# Reading a minibinder's interface with integration host factor subunit alpha

Let us begin with the starting design, a helical minibinder of 94 residues that laid its first and third helices against integration host factor subunit alpha, part of a bacterial DNA-bending protein.

The target: MALTKAEMSEYLFDKLGLSKRDAKELVELFFEEIRRALENGEQVKLSGFGNFDLRDKNQRPGRNPKTGEDIPITARRVVTFRPGQKLKSRVENASPKDE

The starting design: GEEEDLFMLGFLYVLLAWAFRRKAKRIRRLLRRLGNKDRRAARIVRRKMARSEKVFEEGQRSPEGAERAFLWFRKSLLRLARIERKVRRQLARQ

This is the structural model for those sequences.
Amino acid sequence: MALTKAEMSEYLFDKLGLSKRDAKELVELFFEEIRRALENGEQVKLSGFGNFDLRDKNQRPGRNPKTGEDIPITARRVVTFRPGQKLKSRVENASPKDE
Amino acid sequence: GEEEDLFMLGFLYVLLAWAFRRKAKRIRRLLRRLGNKDRRAARIVRRKMARSEKVFEEGQRSPEGAERAFLWFRKSLLRLARIERKVRRQLARQ
Repeated sequence: MALTKAEMSEYLFDKLGLSKRDAKELVELFFEEIRRALENGEQVKLSGFGNFDLRDKNQRPGRNPKTGEDIPITARRVVTFRPGQKLKSRVENASPKDE
Repeated sequence: GEEEDLFMLGFLYVLLAWAFRRKAKRIRRLLRRLGNKDRRAARIVRRKMARSEKVFEEGQRSPEGAERAFLWFRKSLLRLARIERKVRRQLARQ
């Protein structure tokens, strides 16, 4: 299950009837809170669903398309979601043939 | 399917409630740094925090409750975002 800003915005627009603008604003607000918490060393646990974590993305080569100058793409931290055991068990029980 | 939609609704409102509580607590800390001079902002945050507990519990009882909780937390989180910006501007002028 991938959890990205774009996927959540699309879900809010398509399934819950928010405008694209409102969906984007909402997603940015709660992802900002998640990032702040994780950067402070706090855990972000959603009981019954899982945990959010930060993952470092390394600095990598890049280029300024305007000047042609080599400008590295800065290292950054991104929010990732890890499903919890209850969610994993629910998926596994939906396919009992795995036993 | 319907099970995935109900899962996402529950996930989203719980996530919004978490974000709401965190932002509300932060705004209360910022207001204390401002000497509690903005009494209206403090009252709004206090009232929303108190109501949020009932709204969250209502969301646990039914899918209809979860939808109402989602809408309430969405509106409330957006309002708190505006209040936080105001309070931070006030602190920057100190």

Helix 1 set Phe11, Leu15 and Trp18 against a hydrophobic surface that included the target's Phe30, Ile34, Leu46 and Phe49. Further along, its Arg22, Lys23 and Arg26 formed salt bridges with target Glu33. Helix 3 covered the target's Leu16, Leu26 and Leu29.

Structures and outcomes alike were computed rather than measured, with every effect resting on how a predicted interface scored. Each variant was built on, and compared with, the best design up to that point, which we will call the incumbent.

## 1. L15V+F70W

Binder Leu15, in helix 1, touched the target's Phe30, Ile34, Leu46 and Phe52, while Phe70, in helix 3, met its Leu12, Leu16 and Leu26. The variant was inferior by the score, and no reliable pose emerged. Valine may have underfilled one site, or tryptophan crowded the other.

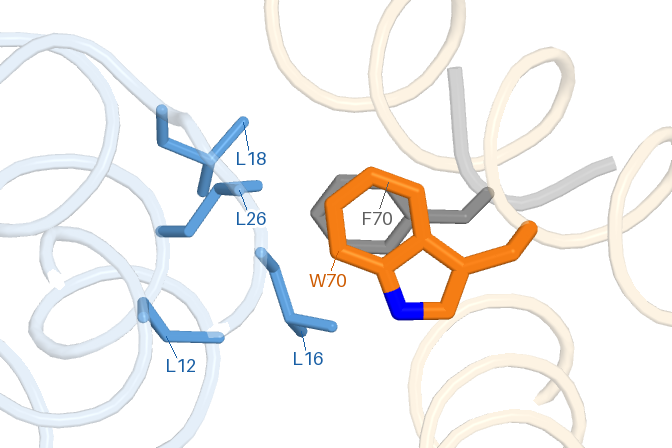
F70W beside target Leu12, Leu16, Leu18 and Leu26, with the old side chain gray, the new one orange and target residues blue. Only one of the repeated predictions is pictured each time, with dashes for its possible hydrogen bonds; the text follows the consensus of the predictions, so the two can differ.

## 2. R22H

In helix 1, Arg22 formed salt bridges with target Glu33 and Glu42 and lay against Arg36 and Ala37. This variant proved superior by the score and became the incumbent. His22 hydrogen-bonded to both glutamates and kept the Ala37 contact. Perhaps it satisfied the acids without bringing a positive charge up against target Arg36.

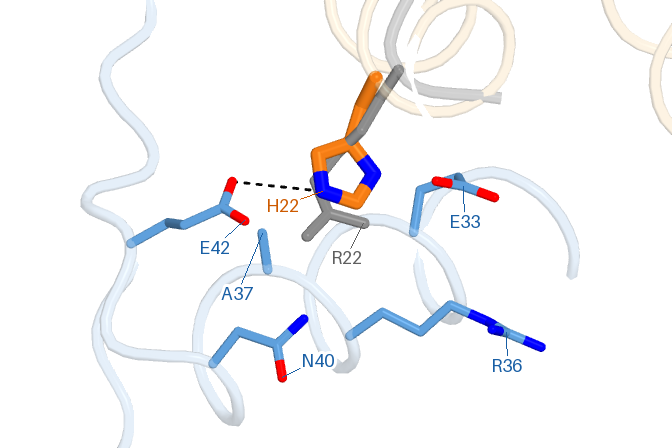
R22H with target Glu33, Arg36, Ala37 and Glu42.

## 3. L9H+L12M

Both helix 1 leucines faced target Tyr11, Leu9 grazing it and Leu12 resting against it. By the score, the pair was far inferior. The model could not place the binder with confidence, and the modest original contacts do not explain so large a loss.

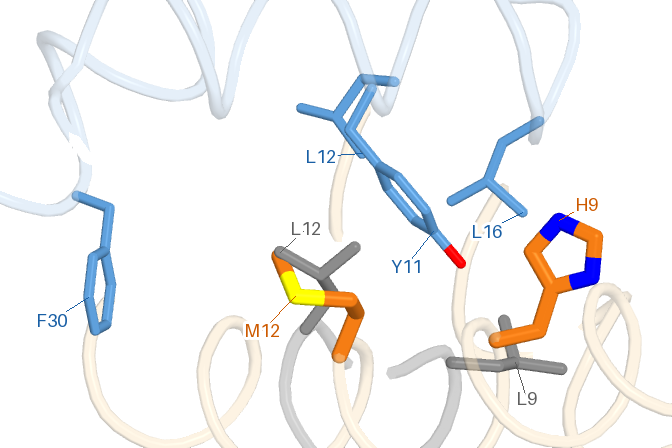
L9H+L12M near target Tyr11, Leu12, Leu16 and Phe30.

## 4. M8S

Binder Met8, early in helix 1, also leaned on target Tyr11. Serine here scored as inferior. It made no lasting target contact, and the binder lost Asp5's backbone hydrogen bond to Tyr11, although Phe11 and Val14 reached target Gly48 and Ser47. Methionine's long nonpolar chain probably helped seat this end of the helix.

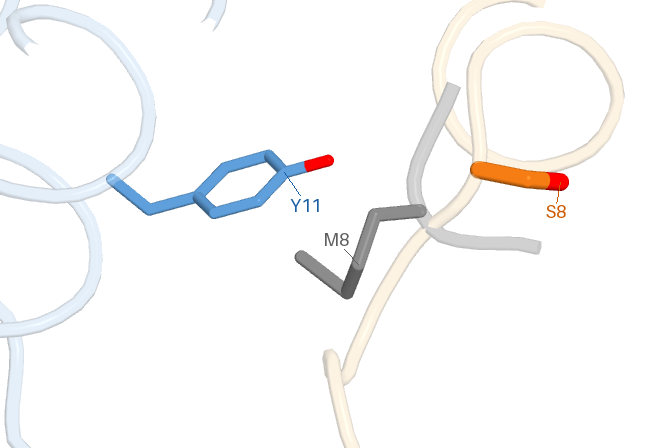
M8S next to target Tyr11.

## 5. F11G+L78M

Phe11, in helix 1, nestled among the target's Leu3, Leu46, Phe49 and Phe81, and Leu78, in helix 3, touched its Glu25 and Leu29. The score put this variant far below the incumbent. Gly11 held no stable contact, while Met78 met target Asp22, Glu25 and Leu26. An emptied aromatic pocket seemed the likelier cause, though the changes were not separated.

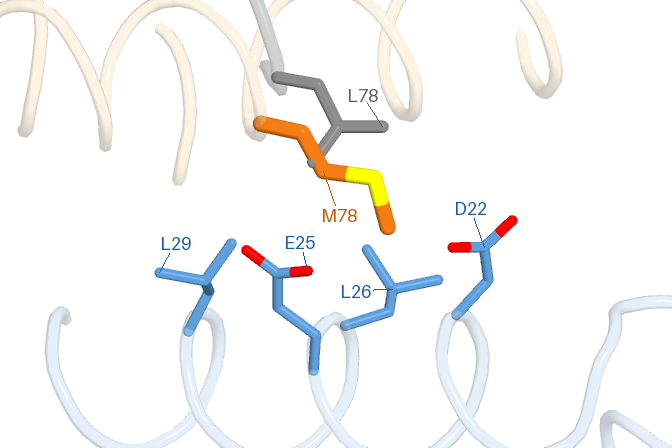
L78M with target Asp22, Glu25, Leu26 and Leu29.

## 6. V14K

Val14, in helix 1, sat against target Leu46 and Phe49. Lysine left the score about level, so the incumbent stayed. It only brushed target Leu46, Ser47 and Phe49, suggesting an edge position where a charge could escape toward water.

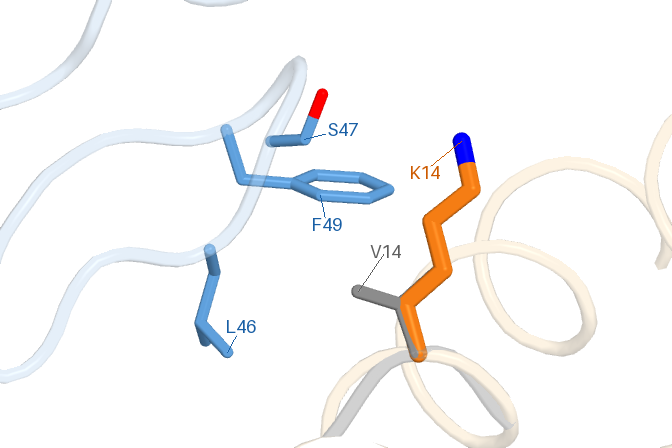
V14K beside target Leu46, Ser47 and Phe49.

## 7. L15V

Now the valine change came alone, at a helix 1 leucine that touched target Phe30, Ile34 and Leu46. The result was far inferior by the score. Val15 met Phe30, Leu46 and Phe52, and binder Arg74 lost its salt bridge to target Asp22. Shorter and less suited to helices, valine probably filled this hydrophobic site poorly.

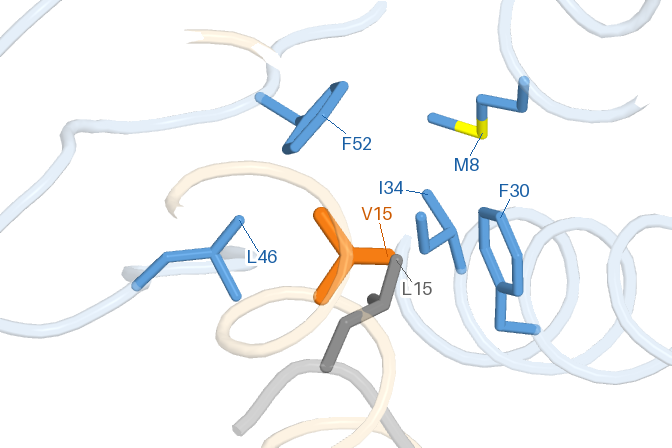
L15V among target Phe30, Ile34, Leu46 and Phe52.

## 8. E84T

Glu84, in helix 3, sat near the like charge of target Glu33. With threonine, the design scored as far inferior and had no dependable pose. That contact offers no explanation. Glu84 did pair with target Arg36 in the starting design, and threonine favors helices less, so either might have mattered.

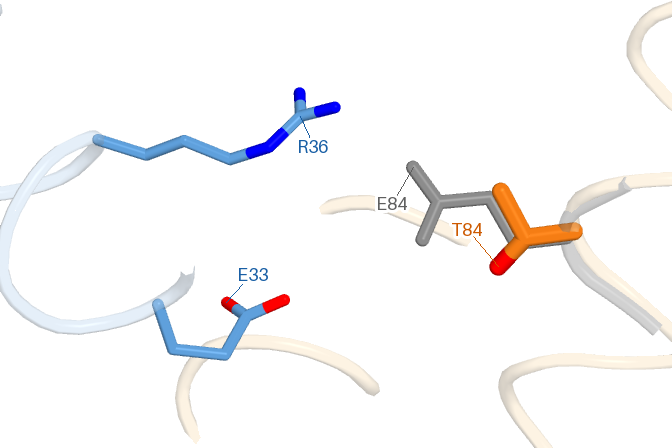
E84T, laid onto the earlier design's pose, with target Glu33 and Arg36.

## 9. L77A

Binder Leu77, in helix 3, rested on target Leu29. Alanine was far inferior by the score, leaving the binder's placement uncertain. A lone methyl group presumably gave too little nonpolar bulk to bridge the two helices.

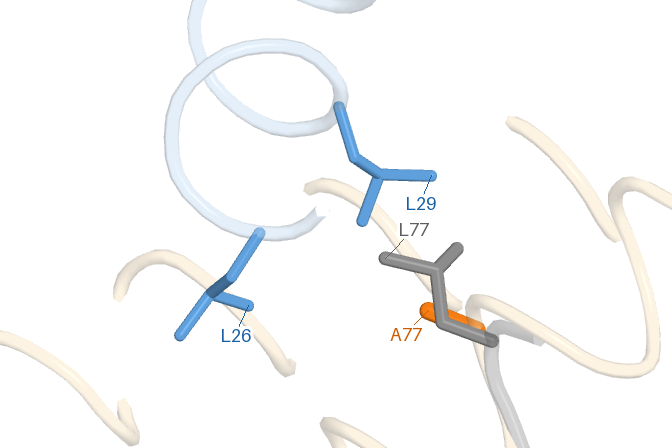
L77A near target Leu26 and Leu29.

## 10. F11G+K23N

Both changes fell in helix 1, where Phe11 occupied the pocket of target Leu3, Leu46, Phe49 and Phe81, and Lys23 formed a salt bridge with target Glu33. Together they scored as far inferior, without a trustworthy pose. Losing the ring, the charge or helix stability could each have contributed.

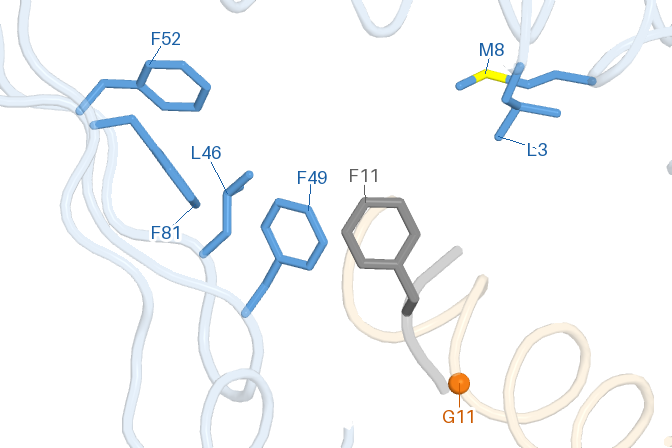
F11G amid target Leu3, Leu46, Phe49, Phe52 and Phe81.

## 11. K23A+A81G

Lys23 in helix 1 paired with target Glu33, and Ala81 in helix 3 touched target Leu29. Judged by the score, the variant was far inferior, and its pose was unresolved. Alanine could not keep the salt bridge and glycine may have loosened helix 3, but neither was tested alone.

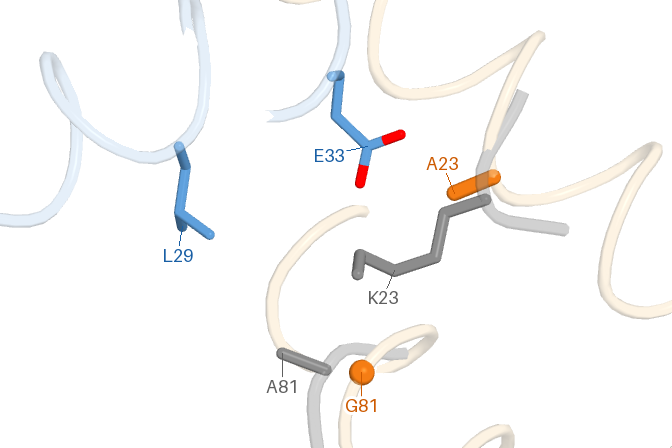
K23A+A81G with target Leu29 and Glu33.

## 12. W18Y

Trp18, in helix 1, spanned the target's helical Glu33, Ile34 and Ala37 and its strand residues Val44 and Leu46. Tyrosine came out far inferior by the score, with no convincing placement. Its smaller ring and polar hydroxyl probably suited this broad, largely nonpolar patch badly.

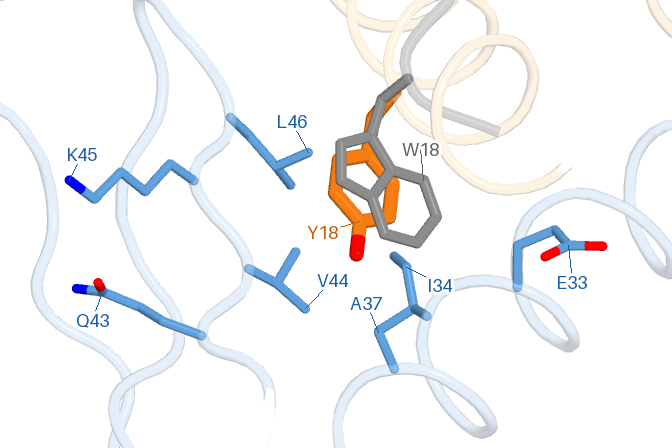
W18Y against target Glu33, Ile34, Ala37, Val44 and Leu46.

## 13. L77F

We return to Leu77 in helix 3 and its contact with target Leu29. Phenylalanine was superior by the score and joined His22 in the incumbent. The ring reached target Leu26, Leu29, Phe30 and Glu33. Binder Leu78 lost its contacts, while Asp5 gained a salt bridge to target Lys15. Taken with alanine's result, this suggested a hollow that rewarded hydrophobic bulk.

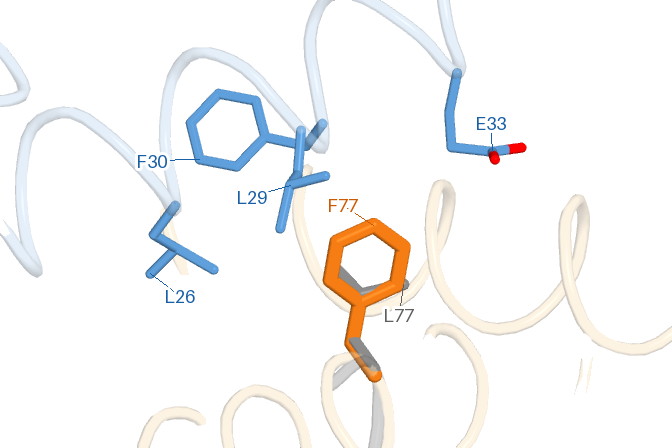
L77F with target Leu26, Leu29, Phe30 and Glu33.

## 14. L16M+A81R

Binder Leu16, in helix 1, touched target Leu26, whereas Ala81, in helix 3, by now had no consistent partner. The score rated the pair superior, and both were carried forward. Met16 reached target Phe30 as well as Leu26, and Arg81 formed a salt bridge with target Glu25 while lying along Leu29. Better packing, the new charge pair or both may have helped.

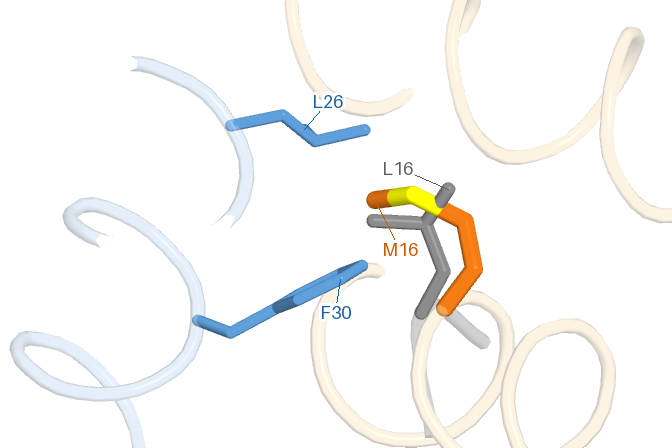
L16M beside target Leu26 and Phe30.

## 15. W18F

Trp18 in helix 1 still covered target Glu33, Ile34, Ala37, Val44 and Leu46. Phenylalanine scored as far inferior. It kept those partners except Ala37, and binder Phe11 slipped from target Phe52 and Phe81. Since this ring has no hydroxyl, the cost it shared with tyrosine probably came from giving up the larger indole.

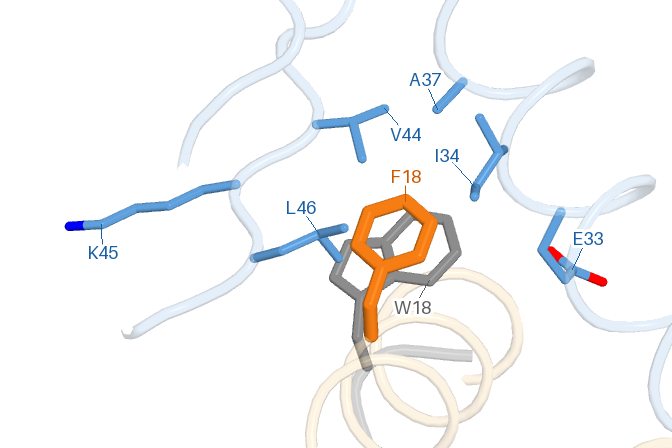
W18F against target Glu33, Ile34, Ala37, Val44 and Leu46.

## 16. L12M+L15G

In helix 1, binder Leu12 touched the target's Met8, Tyr11 and Leu12, and Leu15 met its Phe30 and Leu46. This combination was far inferior by the score. Met12 lost Tyr11, and Gly15 scarcely reached either partner. A cavity at position 15 would fit the valine result, although methionine may have shared the blame.

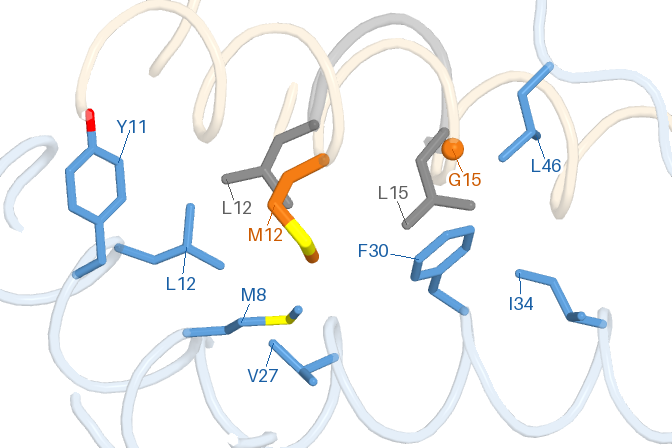
L12M+L15G with target Met8, Tyr11, Leu12, Phe30 and Leu46.

## 17. R74Y

Arg74, in helix 3, lay along target Leu18 and Leu26 and formed a salt bridge with Asp22. The score found tyrosine roughly equivalent, and arginine was retained. Tyr74 kept both leucine contacts without the bridge, so covering the leucines may have mattered more than charge.

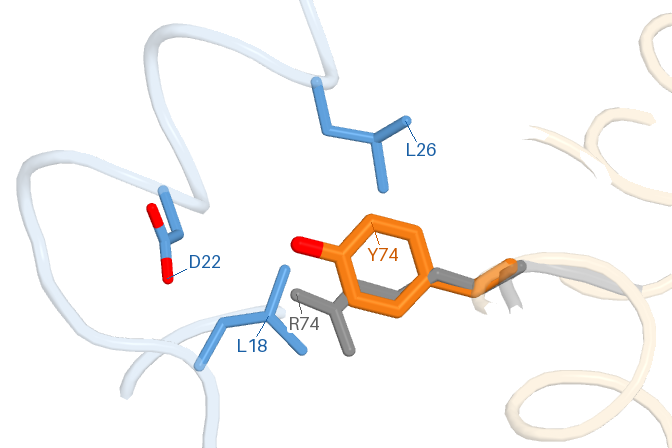
R74Y near target Leu18, Asp22 and Leu26.

## 18. M16Q+R74S

Met16 in helix 1 touched target Leu26 and Phe30, while Arg74 in helix 3 met target Leu18, Asp22 and Leu26. By the score, the variant was far inferior. Gln16 kept only Phe30, Ser74 merely skimmed Leu26, and binder Phe70 also lost that leucine. The two polar replacements together probably left target Leu26 poorly covered.

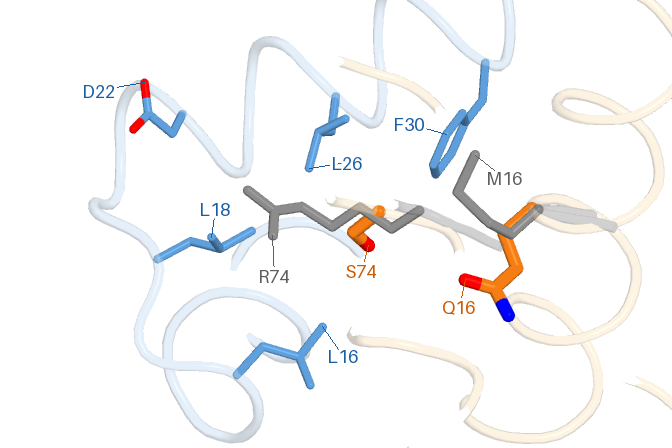
M16Q+R74S with target Leu18, Asp22, Leu26 and Phe30.

## What this target wants from a binder

The best design carried L16M+R22H+L77F+A81R. It was far superior to the start by the score, and its interface was predicted with confidence.

Its sequence: GEEEDLFMLGFLYVLMAWAFRHKAKRIRRLLRRLGNKDRRAARIVRRKMARSEKVFEEGQRSPEGAERAFLWFRKSFLRLRRIERKVRRQLARQ

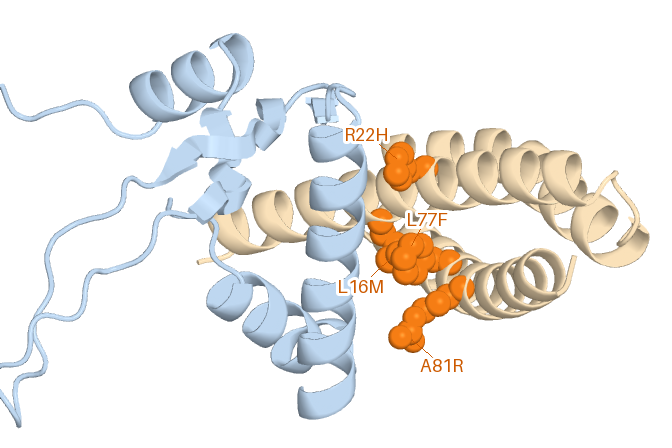
The whole final complex, with the target pale blue, the binder pale orange and side chains that differ from the start as orange spheres.

The predictions favored large hydrophobic side chains along binder helix 1: Trp18 across target Ile34, Ala37 and Val44, Leu15 against Phe30 and Leu46, and Met8 on Tyr11. Phe11 probably belonged with them, though it was only changed in pairs. They also favored covering target Leu26 and Leu29, with phenylalanine at binder position 77, a long or aromatic side chain at 74, and possibly methionine at 16.

Around that core, the preferred design offered His22 and Lys23 to target Glu33, Arg81 to Glu25 and Glu84 to Arg36. Of these, only positions 22 and 84 were changed alone, with histidine preferred to arginine and glutamate to threonine. Position 14 tolerated a charge.

What the predictions disfavored was shrinking the core's side chains, even from tryptophan to phenylalanine or leucine to valine. Every variant that introduced a glycine or removed Lys23 also fared much worse, always alongside another change. For stronger predicted binding, they pointed to a well-filled hydrophobic surface with complementary polar groups at its rim.